The target is a DUF4326 domain-containing protein.

Target sequence: MIFAGLARQCTHYCGRPNYYAGVGKDLSVLGNPFHMEHSLDRDRVCDEYENYFFRSLELDPEFAMAVNTIIEDYRNSNGKHIVLGCFCKPKKRCHCDTIVNYVKSVVDGESVNG

Starting minibinder sequence: PSLEEVLKVVDPLAEELMNILESDDSDEVDQGWLVIEGLGEIIYDYKKGREPSFTLAEKGIEFMAKNPTPLRIKKVAIAKRMLSLLKQV

Co-folded model of the target and the binder:
Amino acid sequence: MIFAGLARQCTHYCGRPNYYAGVGKDLSVLGNPFHMEHSLDRDRVCDEYENYFFRSLELDPEFAMAVNTIIEDYRNSNGKHIVLGCFCKPKKRCHCDTIVNYVKSVVDGESVNG
Amino acid sequence: PSLEEVLKVVDPLAEELMNILESDDSDEVDQGWLVIEGLGEIIYDYKKGREPSFTLAEKGIEFMAKNPTPLRIKKVAIAKRMLSLLKQV
Repeated sequence: MIFAGLARQCTHYCGRPNYYAGVGKDLSVLGNPFHMEHSLDRDRVCDEYENYFFRSLELDPEFAMAVNTIIEDYRNSNGKHIVLGCFCKPKKRCHCDTIVNYVKSVVDGESVNG
Repeated sequence: PSLEEVLKVVDPLAEELMNILESDDSDEVDQGWLVIEGLGEIIYDYKKGREPSFTLAEKGIEFMAKNPTPLRIKKVAIAKRMLSLLKQV
């Protein structure tokens, strides 16, 4: 199973560099560069991240390598949870939702589409 | 004081605050995890030799302080002490 969760209890930290990130794999290259000033910005910032995510997959090898790390770990999870860490979850939309949905589409799409 | 000396006090306070936040369903409104993020960025920046911004932590503390409840008072007290100590670095 793959989902977004708390930064201190994650398997893969995907937020901006932070002292309170958990002991999981540090994938802070995936952090959301679009800063939110208040709660009304959340949807806009997450939408901007989604476009940034797909551009970065194509153009940034370090970013693509980090996403592939999550894909491979999910494929090989053997029933264990993959938890992408941020400071918004479990209660709020965040950029990790984009990553979860993409990784699911790749790995779960493989078993459906062959 | 050095960051290392300050963290000897800040680290146990952070653990206490995070334990409260993990058990508190009302935190979604209080934005207490945003305060933790702000404090963690301050510490990270100090470790990298950069000047930190205190704004994110200050805004979150201010939000929690506006309508006090017993739990909000406790979260604010811990967070304010952490921030005060970090400003001494």

All structures and binding effects described here are computed, and none has been measured.

The mutations D27N and E37W leave the binder with weaker predicted binding than the template, meaning the best design so far, here the starting sequence. Binder Glu37, in helix 2, forms a salt bridge with target Arg16. Tryptophan keeps the backbone hydrogen bond to target Asn18 and the contact with Phe87 but cannot pair charges, which may explain the loss. Loop residue Asp27 gives up only a marginal contact with target Lys91.

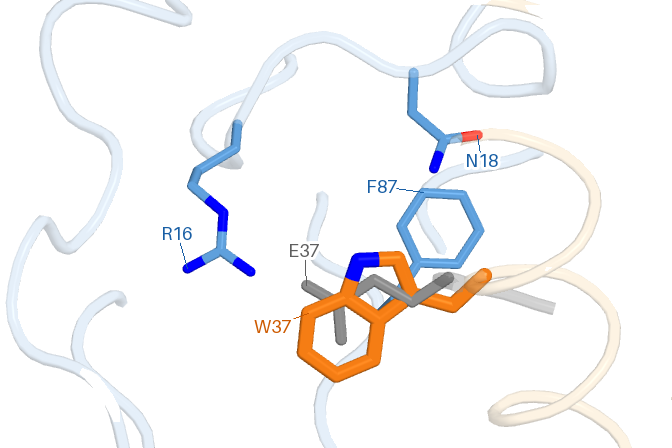
E37W beside target Arg16, Asn18 and Phe87, with the old side chain gray, the new one orange and target residues blue. Here and below, any dashes link polar atoms that lie close in one sampled model; the description keeps to bonds found in a majority of the models.

Taken together, D25T and E37Y appear in the model to disfavor binding. Tyr37 hydrogen-bonds to target Arg16 and rests against Asn18 and Phe87, but a neutral hydroxyl is probably a poor substitute for a carboxylate. The binder's loop also loses the backbone hydrogen bond between Asp25 and target Lys91, so either mutation could be responsible.

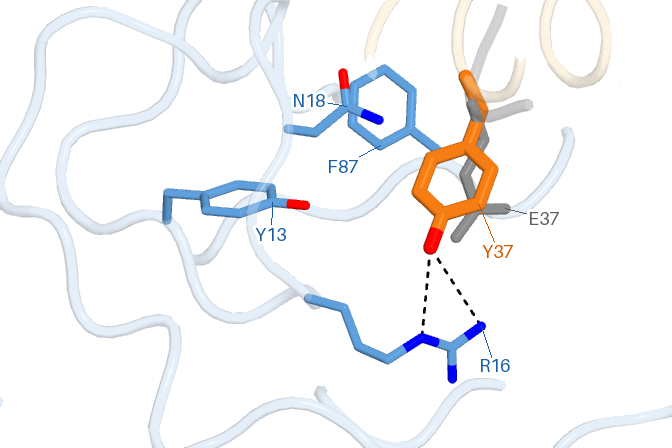
E37Y with target Tyr13, Arg16, Asn18 and Phe87.

Engineered into the template, I36A and G40Y are predicted to loosen binding greatly. No reliable bound arrangement emerges. In the template, helix 2 sets Ile36 against target Tyr20 and Phe87, while Gly40 comes close enough to target Tyr19 for their backbones to hydrogen-bond. Alanine removes hydrophobic surface, and tyrosine plausibly obstructs an approach that glycine permits.

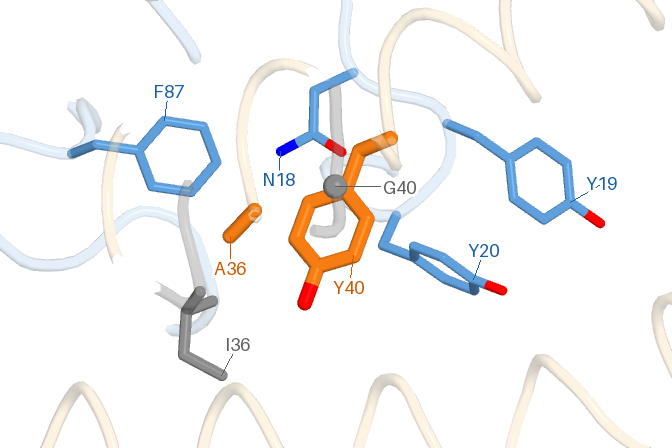
G40Y and I36A with target Asn18, Tyr19, Tyr20 and Phe87.

According to the prediction, the E41I/I43W mutant binds far worse than the template. Again the complex cannot be modelled with confidence. Isoleucine cannot reproduce the salt bridge from binder Glu41 to target Arg16, and tryptophan may be too large for the place Ile43 occupies against target Tyr19 and Tyr20.

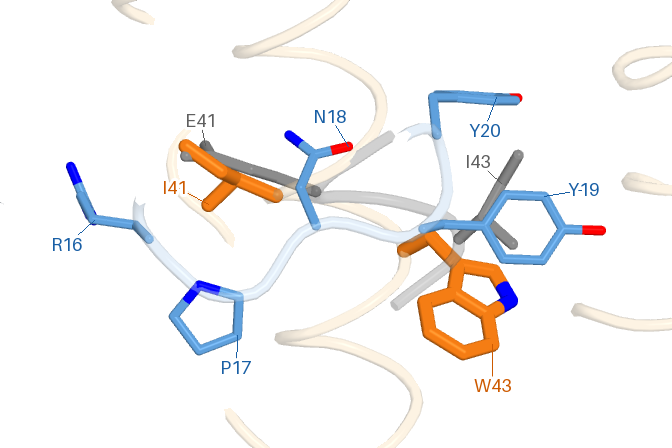
E41I and I43W with target Arg16, Pro17, Asn18, Tyr19 and Tyr20.

E15Q and E28Y leave the binder about equally good in the model, and the template stays unchanged. Glutamine in helix 1 gives up the salt bridge from Glu15 to target Arg8, and the loop loses Glu28's faint contact with target Lys91. These contacts may be dispensable, or offset by a new salt bridge between binder Asp30 and target Lys92.

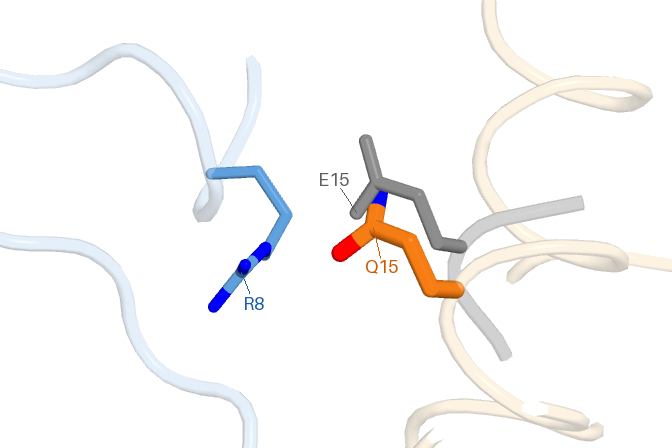
E15Q beside target Arg8.

As a pair, Q31D and G38N appear to favor predicted binding strongly, and this mutant becomes the template. Binder Gln31, in helix 2, only grazes target Lys92, whereas aspartate hydrogen-bonds to both the backbone and side chain of target Ser39. A short carboxylate is well suited to such bonds at the start of a target helix. Binder Leu34 now also meets target Met36 and His38, and binder Leu56 meets His35. Asn38 makes no lasting contact, so Asp31 is the likelier cause, although neither mutation is tested alone.

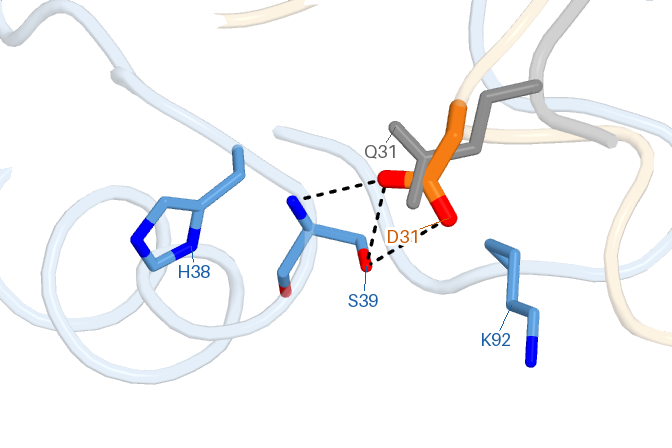
Q31D with target His38, Ser39 and Lys92.

Introduced into this new template, E22I and L56A loosen modelled binding. Glu22, in helix 1, touches target Leu6 and forms a salt bridge with Arg8, while Leu56, in helix 3, lies against target His35 and Glu37. Neither replacement holds a contact, presumably because isoleucine lacks the charge and alanine the reach.

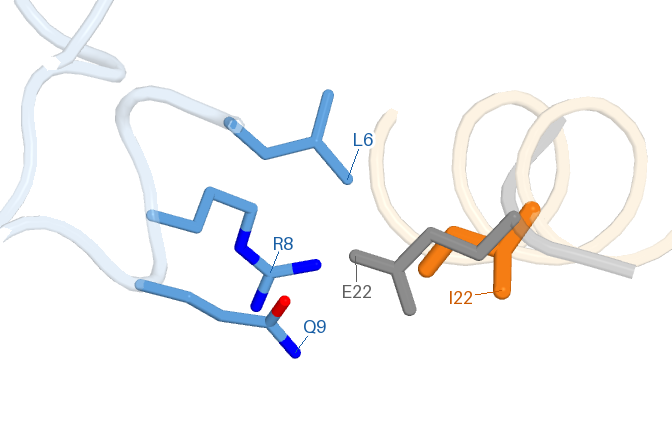
E22I with target Leu6, Arg8 and Gln9.

The prediction has the D11N/E15L mutant binding much as the template does, and it is not adopted. In helix 1, Asn11 preserves aspartate's hydrogen bond to target Tyr19 and also leans against that residue, although binder Ile36 loses contact with target Tyr20. Leu15 abandons the salt bridge to target Arg8, again suggesting that this charge pair contributes little.

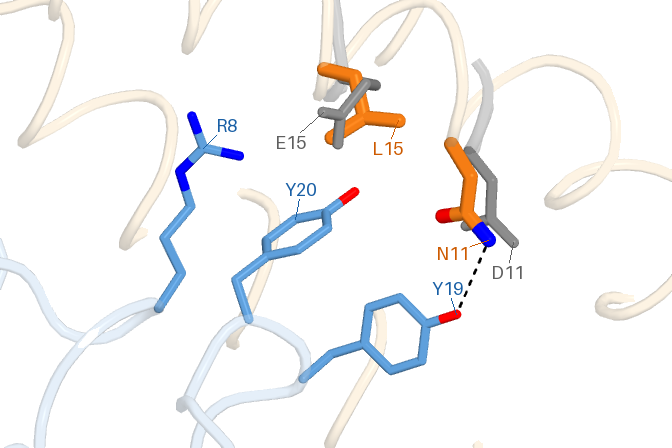
D11N and E15L with target Arg8, Tyr19 and Tyr20.

M18F and K47E leave the binder with stronger predicted binding, and both join the template. Phe18, in helix 1, keeps methionine's contacts with target Arg8 and Tyr20 and extends to Phe87, which binder Ile36 no longer touches. An aromatic ring plausibly suits these flat side chains. Glu47, like lysine, lies against target Tyr19, but its charge may better complement the basic residues around the site. The binder's loop also engages target Lys89, through a salt bridge from Asp24 and hydrogen bonds from Ser26. The credit cannot be divided between the mutations.

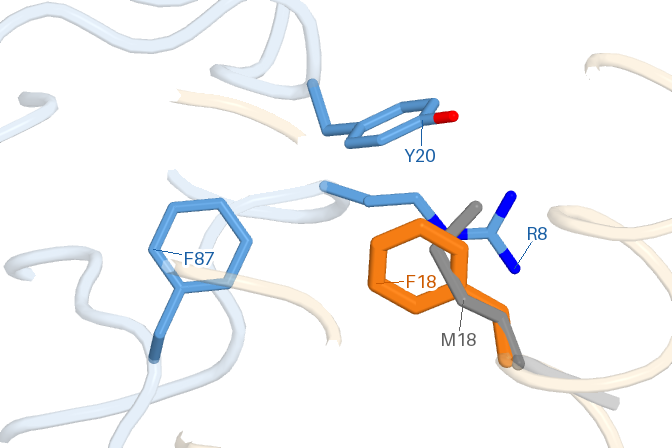
M18F with target Arg8, Tyr20 and Phe87.

In combination, D31V and E47Y appear to disfavor binding severely in the model. Valine has no polar side-chain atoms to replace Asp31's hydrogen bonds to target Ser39, and it loses contact with His38 as well. Tyr47 does not stay against target Tyr19, and binder Asp24 and Ser26 release target Lys89. The result fits an anchoring role for Asp31 without isolating it.

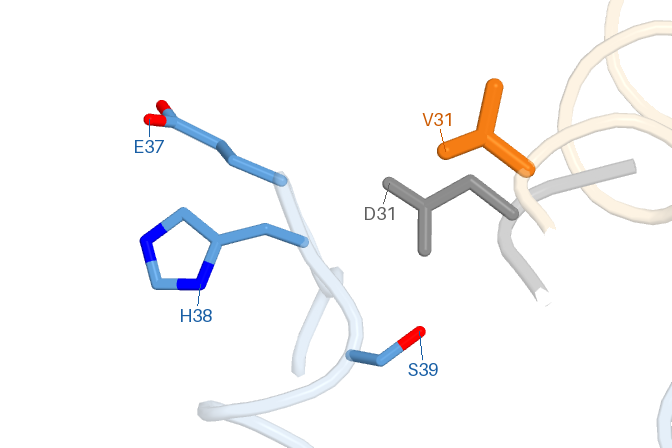
D31V with target Glu37, His38 and Ser39.

Built into the template, G40Y and L56N are expected to loosen binding drastically. No dependable complex is obtained. Polar asparagine may serve less well than binder Leu56 against target His35 and Glu37. However, both mutants carrying Tyr40 lose a defined binding mode, which points to a lack of room where the binder's backbone meets target Tyr19.

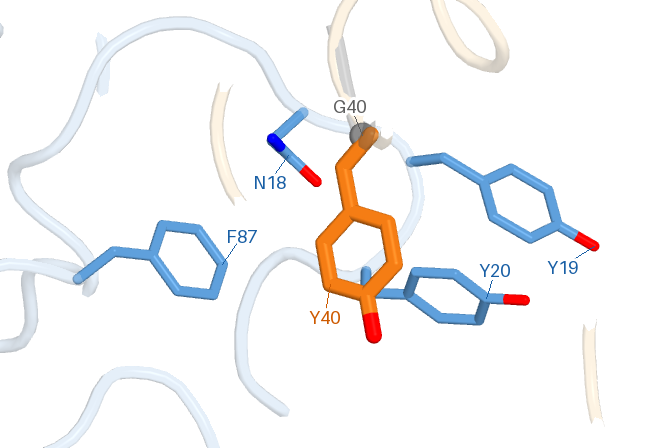
G40Y with target Asn18, Tyr19, Tyr20 and Phe87.

By the prediction, the L34F/E37F mutant binds much worse than the template. Phe37 lies against target Arg16, Asn18 and Phe87, but the salt bridge is gone. Phe34 merely brushes target Met36 and Glu37, whereas leucine fits against Met36 and His38. Binder Asp31 also loses its hold on target His38 and Ser39, suggesting that the added bulk displaces the start of helix 2.

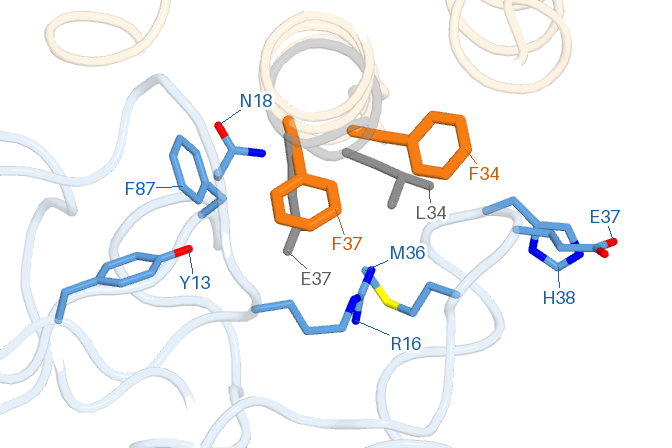
E37F and L34F with target Tyr13, Arg16, Asn18, Met36, Glu37, His38 and Phe87.

N38F and Y44W leave the binder weaker in predicted affinity. Trp44 covers target Pro17 and Asn18 as tyrosine does, and Phe38 only skims target Arg16 and Met36, so these local contacts do not explain the decline. Farther away, binder Asp30 gains a salt bridge to target Arg42, but the loop loses bonds to Lys89 and Lys92.

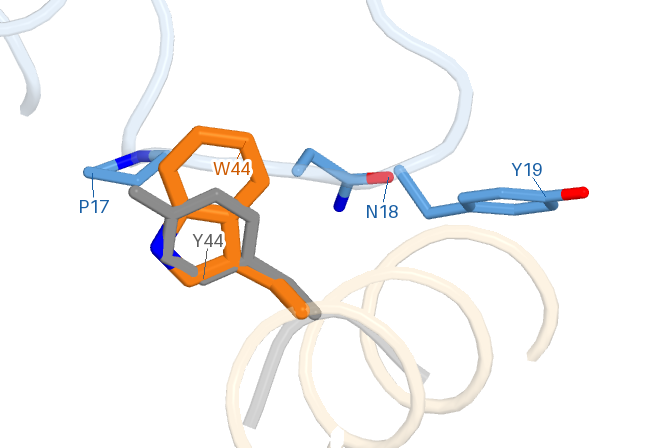
Y44W with target Pro17, Asn18 and Tyr19.

Considered jointly, L7R and E15D appear to disfavor modelled binding. In helix 1, Arg7 keeps leucine's contact with target Tyr19 and adds a hydrogen bond, and Asp15 retains the salt bridge to target Arg8. Nothing local accounts for the result, although binder Asp24 and Ser26 lose side-chain bonds to target Lys89.

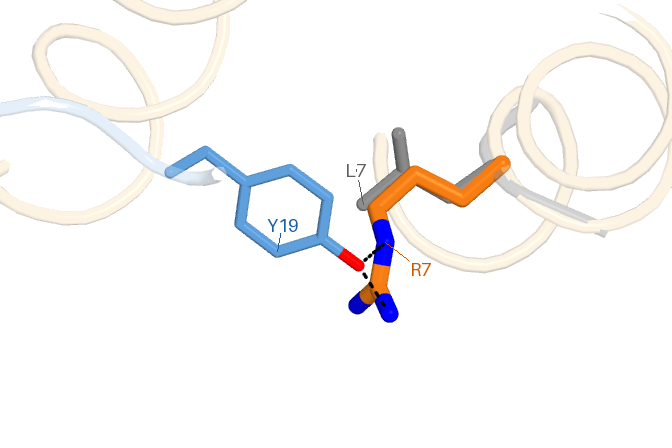
L7R beside target Tyr19.

Placed in the template, E28K and D30N loosen predicted binding sharply. Lys28 loses the backbone hydrogen bond that Glu28 makes to target Lys89. Asn30 touches target Lys92 instead of contacting Ser39 and Lys89. Elsewhere, binder Phe18, Glu22 and Asp24 lose their respective contacts with target Phe87, Leu6 and Lys89. Making this acidic loop more positive probably sets it at odds with the lysines it faces.

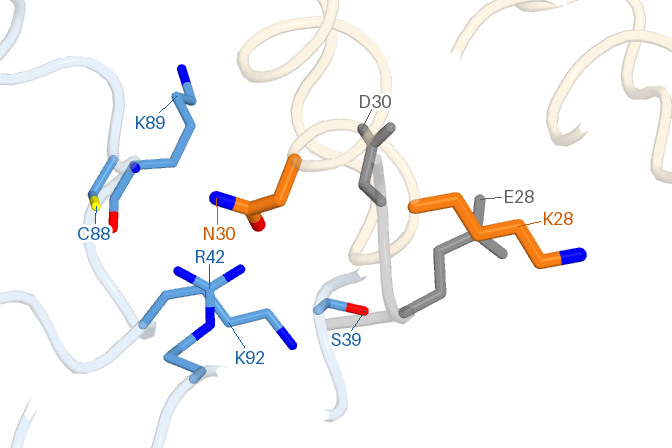
D30N and E28K with target Ser39, Arg42, Cys88, Lys89 and Lys92.

According to the prediction, the D27S/E37Q mutant binds worse than the template. Gln37 is close to glutamate in shape and keeps the contacts with target Asn18 and Phe87, yet forms no salt bridge with Arg16, which suggests that the charge itself matters. Ser27 may share responsibility, since it loses the backbone hydrogen bond to target Lys92. The loop's hold on Lys89 also slips, and binder Phe18 leaves target Phe87.

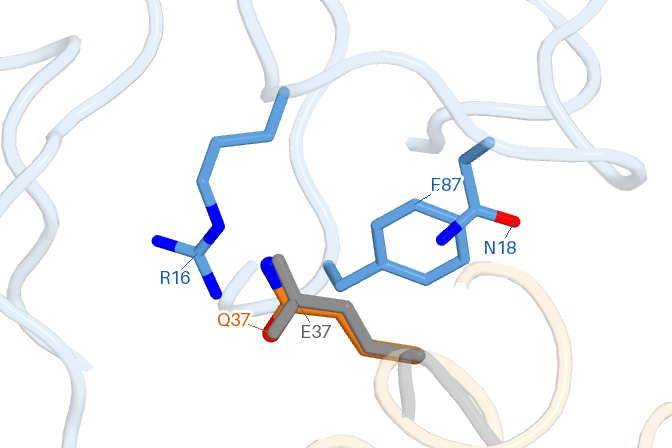
E37Q with target Arg16, Asn18 and Phe87.

D27N and E28D leave the binder with weaker computed binding. Asn27 keeps the backbone hydrogen bond to target Lys92, but the shorter Asp28 loses the one to Lys89. The loop seems to rearrange, with binder Asp25 and Asp30 reaching target Lys91 and Arg42 while Asp24 and Ser26 lose bonds to Lys89. Binder Phe18 again leaves target Phe87. Even conservative mutations may therefore disturb this loop.

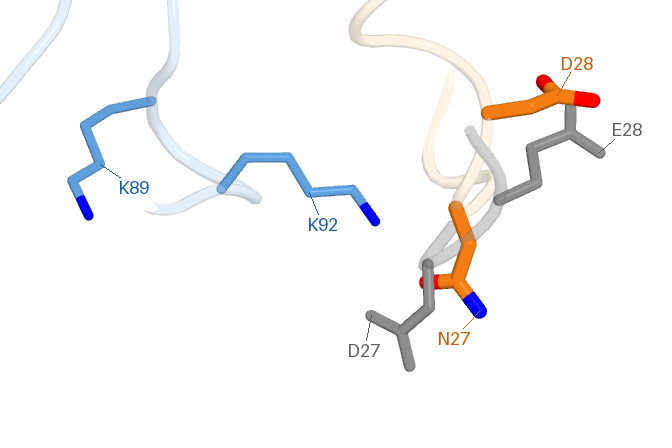
D27N and E28D with target Lys89 and Lys92.

The best design overall carries M18F, Q31D, G38N and K47E. It is predicted to bind far better than the starting design, with a confidently modelled interface.

Final sequence: PSLEEVLKVVDPLAEELFNILESDDSDEVDDGWLVIENLGEIIYDYEKGREPSFTLAEKGIEFMAKNPTPLRIKKVAIAKRMLSLLKQV

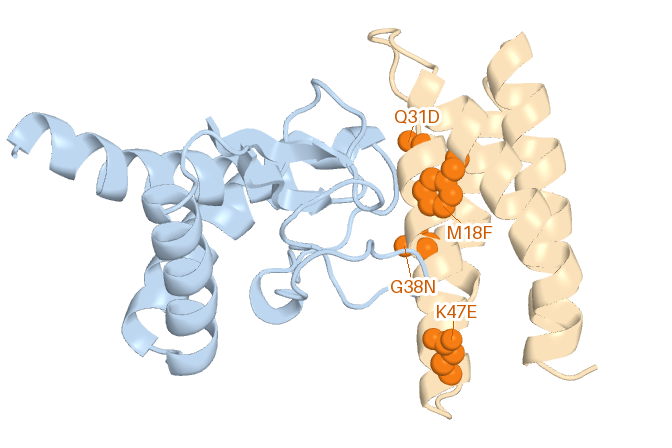
The final complex, with the target pale blue, the binder pale orange and side chains that differ from the start as orange spheres.

For this target, the predictions favor a binder that combines close packing with well-placed acidic groups. Around target Tyr19, Tyr20 and Phe87, they favor glycine at binder position 40, isoleucines at 36 and 43, and phenylalanine at 18, adopted together with Glu47. Binder Glu37 and Glu41 pair with target Arg16, and Glu22 with Arg8, whereas position 15 tolerates neutral residues. Asp31 supplies hydrogen bonds to target Ser39, supported by Leu34 and Leu56 against the target stretch from His35 to His38. The binder loop from Asp24 to Asp30 is best kept acidic and intact opposite target Lys89 and Lys92.

Because every mutant carries paired mutations, these assignments remain inferences. The predictions argue most consistently against bulk at binder position 40, a neutral residue at 37, and mutations that pull the acidic loop away from target Lys89.